The surface this antibody covered on ribosome hibernation promoting factor, from Myxococcota, was a face of β-strands and the loops at its edges, mixing charged side chains with a small hydrophobic patch. Structures and binding effects here were predicted by a model, so experiments might show something different.

Target sequence: MEIQHTAKDFELTDAIRGYAEEKFGKACSQLDGFSGIRLHLTYEQIGHSNHGDNQGCTAILFVPNSEPLKAEEATSDLYATIDAAAKDIERQVRRYREKHIERQQRGG

Starting antibody Fv: VH: EVQLVESGGGLVQPGGSLRLSCAASGFTSNRNRIHWVRQAPGKGLEWVASIYLGNGNTYYADSVKGRFTISADTSKNTAYLQMNSLRAEDTAVYYCAREGDVKENALKTYWGQGTLVTVSS VL: DIQMTQSPSSLSASVGDRVTITCRASQSIGWDLAWYQQKPGKAPKLLIYSGNYRASGVPSRFSGSRSGTDFTLTISSLQPEDFATYYCQQLYNDPYLTFGQGTKVEIK

Predicted structure:
């Protein structure tokens, strides 16, 4: 799975990149063996506040025969934000995977 | 449904001022950028200015720095371009463009219809 | 500064022809490239986003592809409504948007 990382006014470290690749790789593991899977991750500082949910992560997962799967999360801690976005993507991947099996079983 | 509508264009003398407006509807997030892009008659597309709604940061092309000011009022879902010290070379159709909400796919950009600014004696 | 070198600047083609337009980025931009169609007196219309995904309502004869820093817009069978000017746009160092100079597609 190809993963592209984009930062909007944000310092993207190797630690952040590696953590995100591990969490999203696991979240998308039900798509192992699919072709055309691509993930775009955007990291951003939100608002002028120095507190609150100002660490943003947006995930857009491109999958075959469907609109992209999307998650947008923000918390006070970027690693927690990544965890939340990955869990949201995993939930959507499971639903997508179930529909893919259902379409094949209908004999279309 | 997403919609962007520009207004405020017109005829102005060199050295004059205009304020353009971009009214947006169908957007629910402020984690997006708004851009002004212009197109002189018979020419290509030229980026002018941007504002990130998430933090209010603004960015300008060198050709307009010090003369143009981009701003936004998120309570009215409207962005503005204040154009001062206008020159003949500022004559163009001015488009606003906005990144979509994540729900609308944030990698897509939506455009208004444009508003014509003519700077002529 | 990221420069987008678009080619050709113009071309003449007949209905039914396969048309290709290329755009080269001066540095790596990942998949952060869009293609637009513009007709006289109209706003640019998004055709392809994220390098190779068709925007909603765009006919399947339009496709995008990437090889490194080279991006291609292909129209598999040109239709009368496809005579227009086409622009590529990089979005990698958003907000500093850069457009290709345009390709005018004319009736032969």
């Amino acid at each position: 799975m190809e993963i592209q990382h984009t930062a909007k006014d944000f310092e993207l470290t190797d630690a952040i990149r590696g953590y995100a690749e591990e969490k999203f790789g696991k979240a998308c593991s039900q798509l192992d063996g699919f072709s055309g899977i691509r993930l775009h991750l955007t990291y951003e500082q939100i608002g002028h506040s120095n507190h609150g949910d100002n660490q943003g992560c947006t995930a857009i997962l491109f999958v075959p025969n469907s609109e992209p799967l999307k998650a947008e999360e923000a918390t006070s801690d970027l690693y927690a934000t990544i965890d939340a976005a990955a869990k949201d993507i995993e939930r959507q991947v499971r639903r997508y995977r179930e529909k893919h099996i259902e379409r094949q079983q209908r004999g279309g | 449904e997403v919609q962007l509508v520009e207004s405020g264009g017109g005829l102005v003398q060199p050295g004059g001022s205009l304020r353009l407006s971009c009214a947006a509807s169908g957007f629910t997030s402020n984690r997006n950028r708004i851009h002004w892009v212009r197109q002189a008659p018979g020419k290509g597309l030229e980026w002018v200015a941007s504002i990130y709604l998430g933090n209010g940061n603004t960015y300008y092309a060198d050709s307009v720095k010090g003369r143009f000011t981009i701003s936004a009022d998120t309570s009215k879902n409207t962005a503005y371009l204040q154009m001062n010290s206008l020159r003949a070379e500022d004559t163009a159709v001015y488009y606003c463009a906005r990144e979509g909400d994540v729900k609308e796919n944030a990698l897509k950009t939506y455009w208004g219809q444009g508003t014509l600014v003519t700077v002529s004696s | 500064d990221i420069q987008m070198t678009q080619s050709p600047s113009s071309l003449s083609a007949s209905v039914g022809d396969r048309v290709t337009i290329t755009c080269r980025a001066s540095q790596s931009i990942g998949w952060d490239l869009a293609w637009y169609q513009q007709k006289p007196g109209k706003a640019p219309k998004l055709l392809i986003y994220s390098g190779n995904y068709r925007a909603s309502g765009v006919p399947s004869r339009f496709s995008g592809s990437r090889s490194g820093t080279d991006f291609t817009l292909t129209i598999s069978s040109l239709q009368p409504e496809d005579f227009a000017t086409y622009y590529c746009q990089q979005l990698y160092n958003d907000p500093y948007l850069t457009f290709g100079q345009g390709t005018k597609v004319e009736i032969k």

H: and L: mark the antibody's heavy and light chains, and target residues have no prefix. Numbering is sequential along each chain. Each variant was compared with the template, the best design up to that point.

L:N52T replaced a CDR-L2 asparagine that hydrogen-bonded to R38. It was predicted to diminish binding, and the template stayed. The variant could not be placed confidently on the target, but threonine may have been too short to reach the arginine.

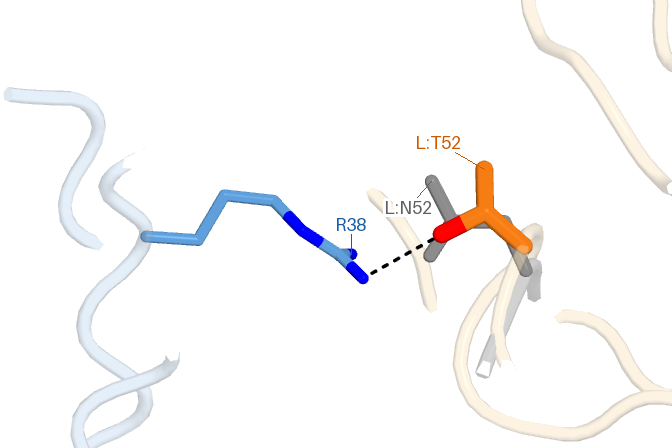
L:N52T near R38, with the old side chain gray, the new one orange and target residues blue. In every panel, a dashed line is a polar contact in that particular model; only those that persist from model to model count as bonds in the text.

L:P95R changed a CDR-L3 proline that had no steady contact with the target. This replacement was predicted to boost binding and entered the template. The arginine formed a salt bridge with D9, while H:Y52 packed against K8 and H:Y59 against D9. A long, positive side chain apparently suited this acidic spot.

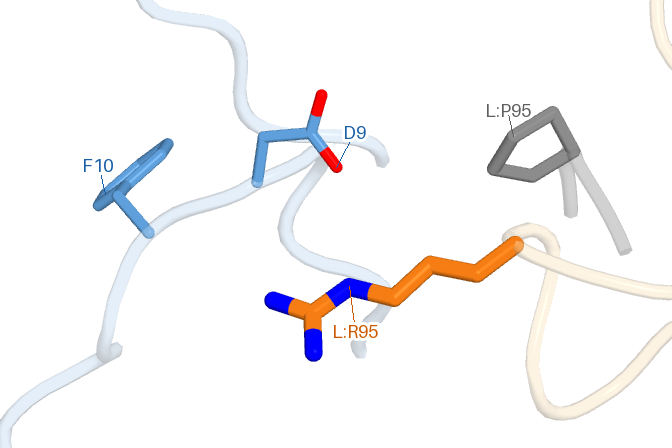
L:P95R beside D9 and F10.

In CDR-H3, H:E99M removed a salt bridge to K8, and H:L107Y enlarged a leucine resting on H40, I60 and F62. Together they were predicted to be deleterious. The tyrosine kept that packing and hydrogen-bonded to H40, but the methionine found no lasting partner. Although L:D94 picked up K8, several heavy-chain contacts with K8 and D9 vanished, making the lost charge the likelier cause.

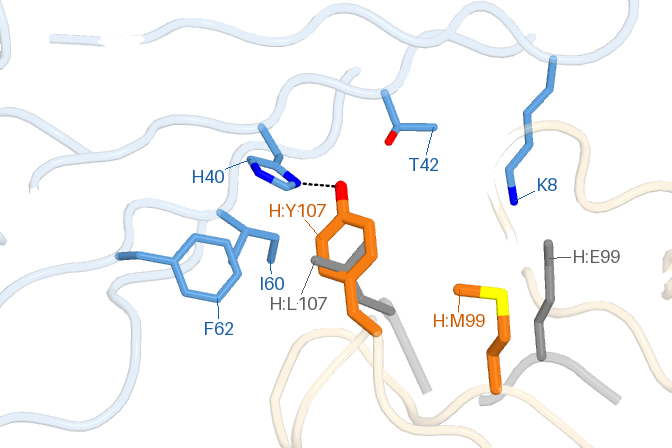
H:L107Y and H:E99M with K8, H40, I60 and F62.

H:G54F altered a CDR-H2 glycine whose backbone bonded to that of G47, and L:Y92Q changed a tyrosine that grazed Q4. The pair was predicted to diminish binding sharply. Phenylalanine lay against G47 without the backbone bond, glutamine made no steady contact, and H:N57 and H:Y59 let go of D9. The bulky ring may have displaced the loop.

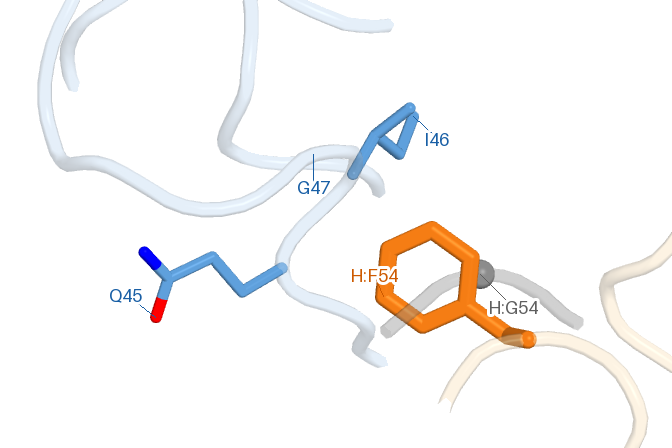
H:G54F next to Q45, I46 and G47.

Another variant combined H:R31E, L:Y53F, L:D94S and L:R95K. H:R31 had formed salt bridges with E44 and E72 and packed on I46, L:Y53 had rested on F62, L:D94 had brushed T6 and K8, and L:R95 had paired with D9. The set was predicted to be strongly deleterious, with no reliable pose. Placing a glutamate between the target's glutamates was the obvious suspect, though it was not tested alone.

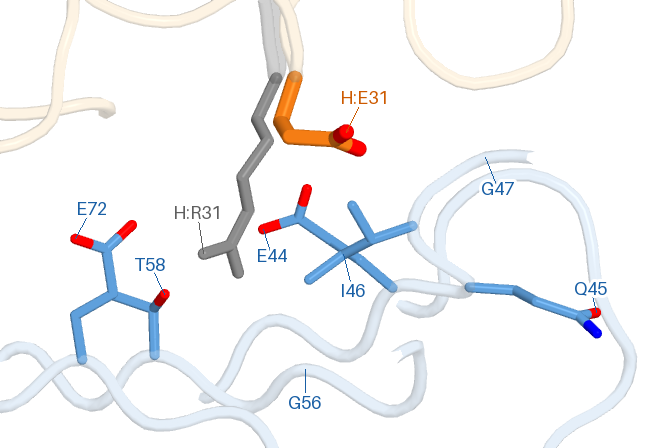
H:R31E laid onto the template's pose, near E44, I46 and E72.

H:G54D and H:N57D put acids where CDR-H2 had hydrogen-bonded to G47 and D9, respectively. Binding was predicted to diminish greatly. The model settled on no clear arrangement, plausibly because D9 and nearby E44 repelled the added negative charge.

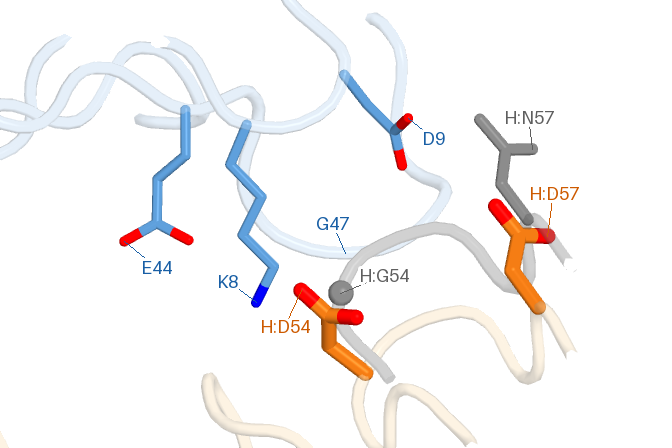
H:G54D and H:N57D with K8, D9, E44 and G47.

L:Y53M swapped the tyrosine on F62 for methionine, while L:Y92H changed the one skimming Q4. The combination was predicted to be beneficial and became the template. Methionine still packed against F62, and histidine lightly touched Q4 and T6. A flexible, nonpolar side chain may have fitted the phenylalanine well, but such similar contacts did not explain the gain.

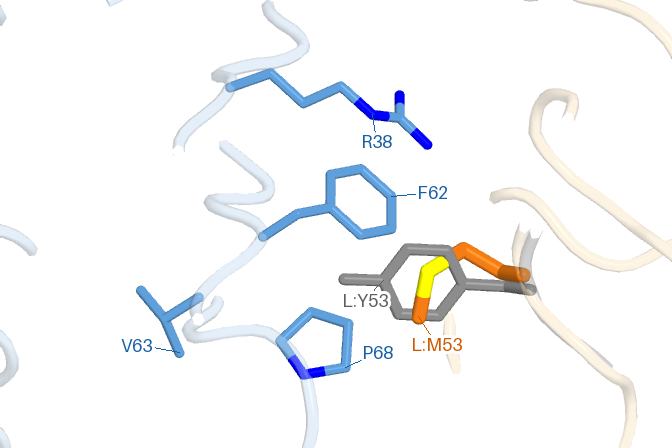
L:Y53M among R38, F62, V63 and P68.

H:Y52G, H:N57E, L:S50T and L:N52D came together. H:Y52 had packed on K8 and bonded to E44, and H:N57 had just reached D9. Both light-chain residues had hydrogen-bonded to R38, with L:S50 also touching F62. This variant was predicted to diminish binding severely and gave no dependable pose. Losing a ring, adding acid near D9 and disturbing the partners of R38 could each have contributed.

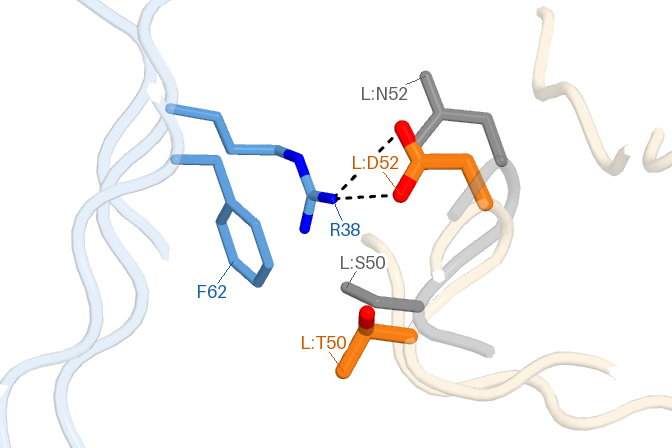
L:S50T and L:N52D beside R38 and F62.

The heavy chain then received H:S29F, H:R33Y, H:G54S and H:N105D. H:R33 had by now formed a salt bridge with D9, and H:G54 still bonded to G47. H:S29 had only grazed E72, as H:N105 had I60, P68 and K70. The group was predicted to boost binding and was carried forward. H:Y33 packed on D9 and hydrogen-bonded to it, backbone included, while H:S54 bonded to the backbones of Q45 and G47 and to H48. H:F29 and H:D105 made no steady contacts. H:N30 also engaged G47 and H:N32 reached K8, though H:Y52 lost its bond to E44. Closer fitting to both target loops probably helped, as might removing a positive charge near K8, but no replacement was isolated.

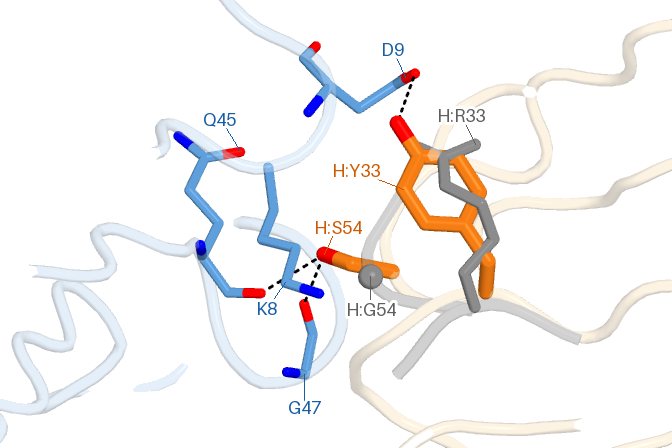
H:G54S and H:R33Y with K8, D9, Q45 and G47, the old binder laid onto the new pose.

L:R54L replaced a CDR-L2 arginine with no regular partner on the target. It was predicted to be neutral, so the template stood. Leucine made no steady contact either, as suited a position away from the interface.

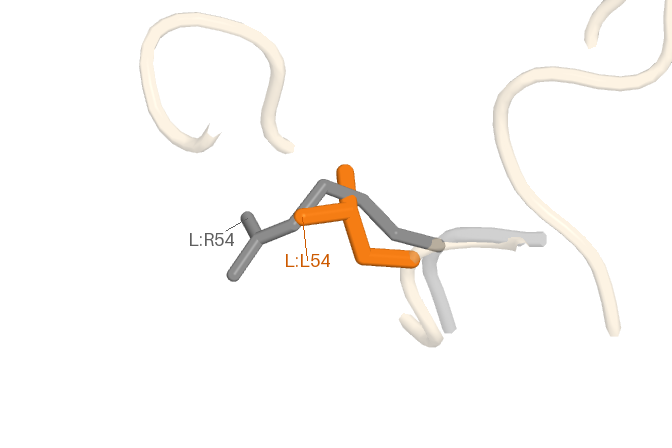
L:R54L, with no target residue close enough to be drawn.

H:Y52F took the hydroxyl from a ring packed on K8 and D9, and L:R95S removed the arginine paired with D9. The result was predicted to be deleterious. Phenylalanine kept the packing and added E44, whereas serine held nothing, and H:S54 and H:K103 lost bonds to G47 and K70. The missing salt bridge seemed the likelier cause.

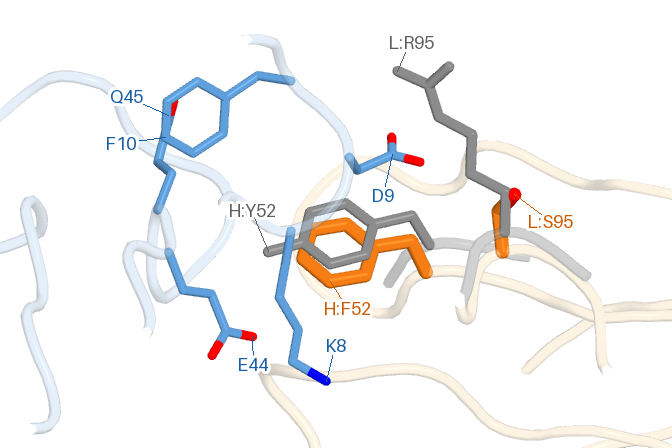
H:Y52F and L:R95S around K8, D9, F10 and E44.

H:R31Y, H:Y52Q, L:W31N and L:D32N touched both chains. H:R31 had paired with E44 and E72, and H:Y52 had covered K8 and D9. In CDR-L1, L:W31 had bonded to E2 and Q4 and leaned on R38, while L:D32 had bonded to Q4 and H40. A large drop in binding was predicted, and the pose was uncertain. Charge pairing and aromatic packing were probably lost together, leaving no single culprit.

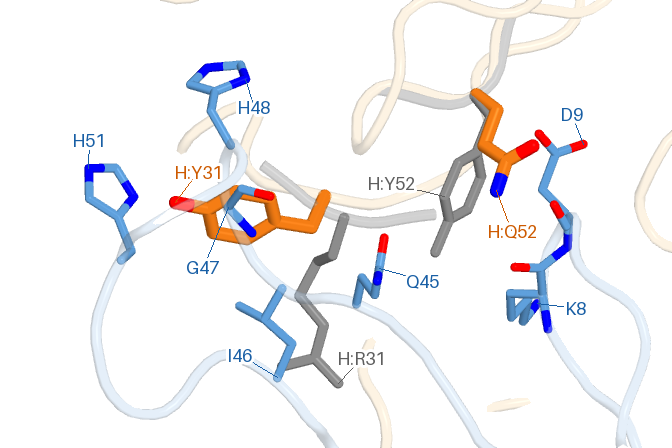
H:R31Y and H:Y52Q laid onto the template's pose, near K8, D9, I46 and G47.

L:R95G, on its own, deleted the side chain that paired with D9. It was predicted to diminish binding. Glycine made no lasting contact, H:Y33 lost its bond to the D9 backbone, and H:Y59 stopped packing there. The arginine thus appeared to steady its neighbours as well as supply charge.

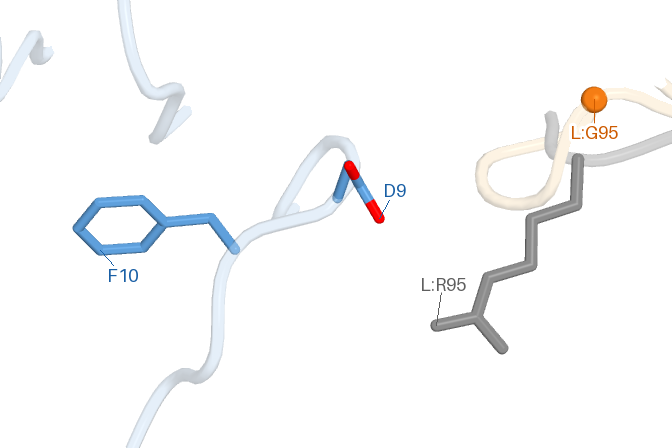
L:R95G beside D9 and F10.

L:I29Y enlarged a residue at the fringe of Q4, and L:D94W replaced an aspartate that now formed a salt bridge with K8. These were predicted to be deleterious. The tyrosine's backbone bonded to Q4 and the tryptophan packed on T6, but H:N32 lost K8 and H:N30 lost G47. The new packing apparently could not make up for the polar contacts.

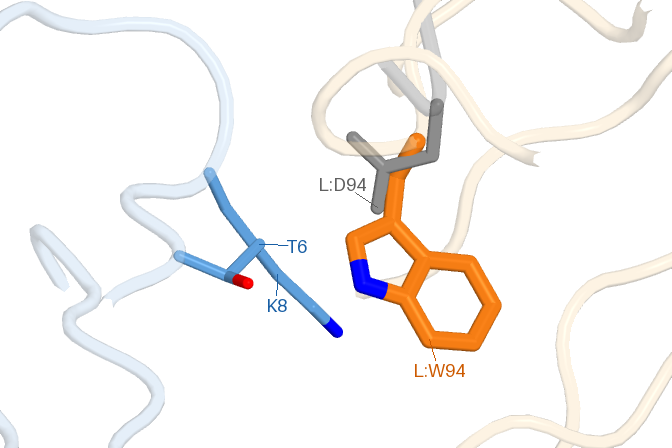
L:D94W near T6 and K8.

H:Y33L alone replaced the CDR-H1 tyrosine that packed on and hydrogen-bonded to D9. It was predicted to diminish binding greatly. Leucine had no steady contact, and although L:D94 reached the D9 backbone, bonds from H:N30, H:N32 and H:S54 to both target loops disappeared. Hydrophobic bulk without tyrosine's reach and hydroxyl seemed insufficient.

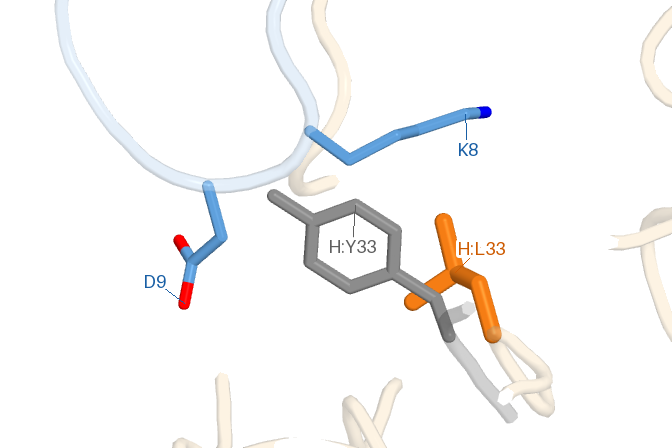
H:Y33L facing K8 and D9.

H:Y33S and L:R95Y changed both the tyrosine bonded to D9 and the arginine paired with it. This was predicted to be highly deleterious, and no convincing pose emerged. Serine probably offered a hydroxyl without the reach, and tyrosine at L:95 offered size without the charge.

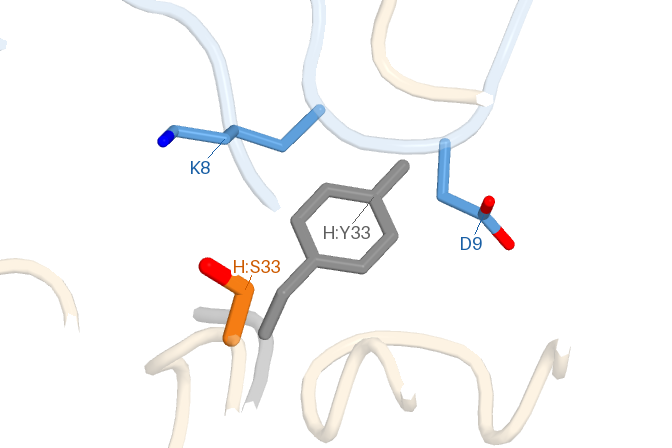
H:Y33S laid onto the template's pose, near K8 and D9.

The best design overall carried H:S29F, H:R33Y, H:G54S, H:N105D, L:Y53M, L:Y92H and L:P95R. It was predicted to bind far better than the starting antibody, with a confidently modelled interface.

Final sequence: VH: EVQLVESGGGLVQPGGSLRLSCAASGFTFNRNYIHWVRQAPGKGLEWVASIYLSNGNTYYADSVKGRFTISADTSKNTAYLQMNSLRAEDTAVYYCAREGDVKEDALKTYWGQGTLVTVSS VL: DIQMTQSPSSLSASVGDRVTITCRASQSIGWDLAWYQQKPGKAPKLLIYSGNMRASGVPSRFSGSRSGTDFTLTISSLQPEDFATYYCQQLHNDRYLTFGQGTKVEIK

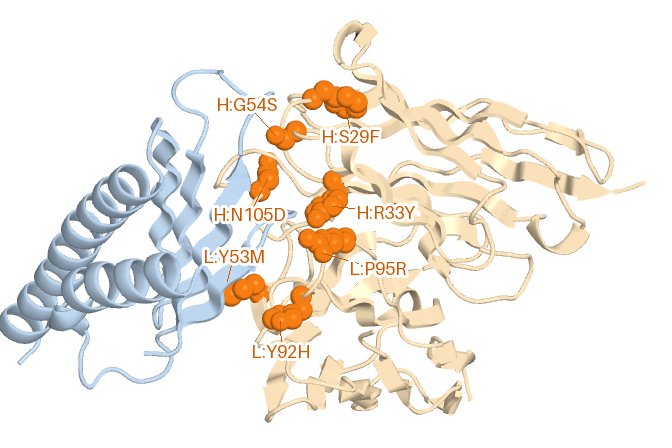
The final complex, target pale blue and binder pale orange, with side chains that differ from the start as orange spheres.

Above all, the predictions favored surrounding K8 and D9. Single replacements supported tyrosine at H:33 and arginine at L:95 for D9, which also drew hydrogen bonds from H:N55, H:N57 and H:Y59. K8 took acidic partners at H:99 and L:94, with an aromatic ring at H:52 alongside. On the strands, a single replacement supported asparagine at L:52 for R38.

Less directly, the predictions favored arginine at H:31 for E44 and E72, a small residue such as serine at H:54 against the G47 loop, and nonpolar side chains at H:107 and L:53 over F62. H:K103 held the stretch from K70 to E72, while L:W31, L:D32 and L:R66 covered E2, Q4 and H40. The changes to avoid were acids at H:31, H:54 or H:57, bulk at H:54, shorter side chains at H:33, and trading the salt bridges to K8 or D9 for uncharged residues.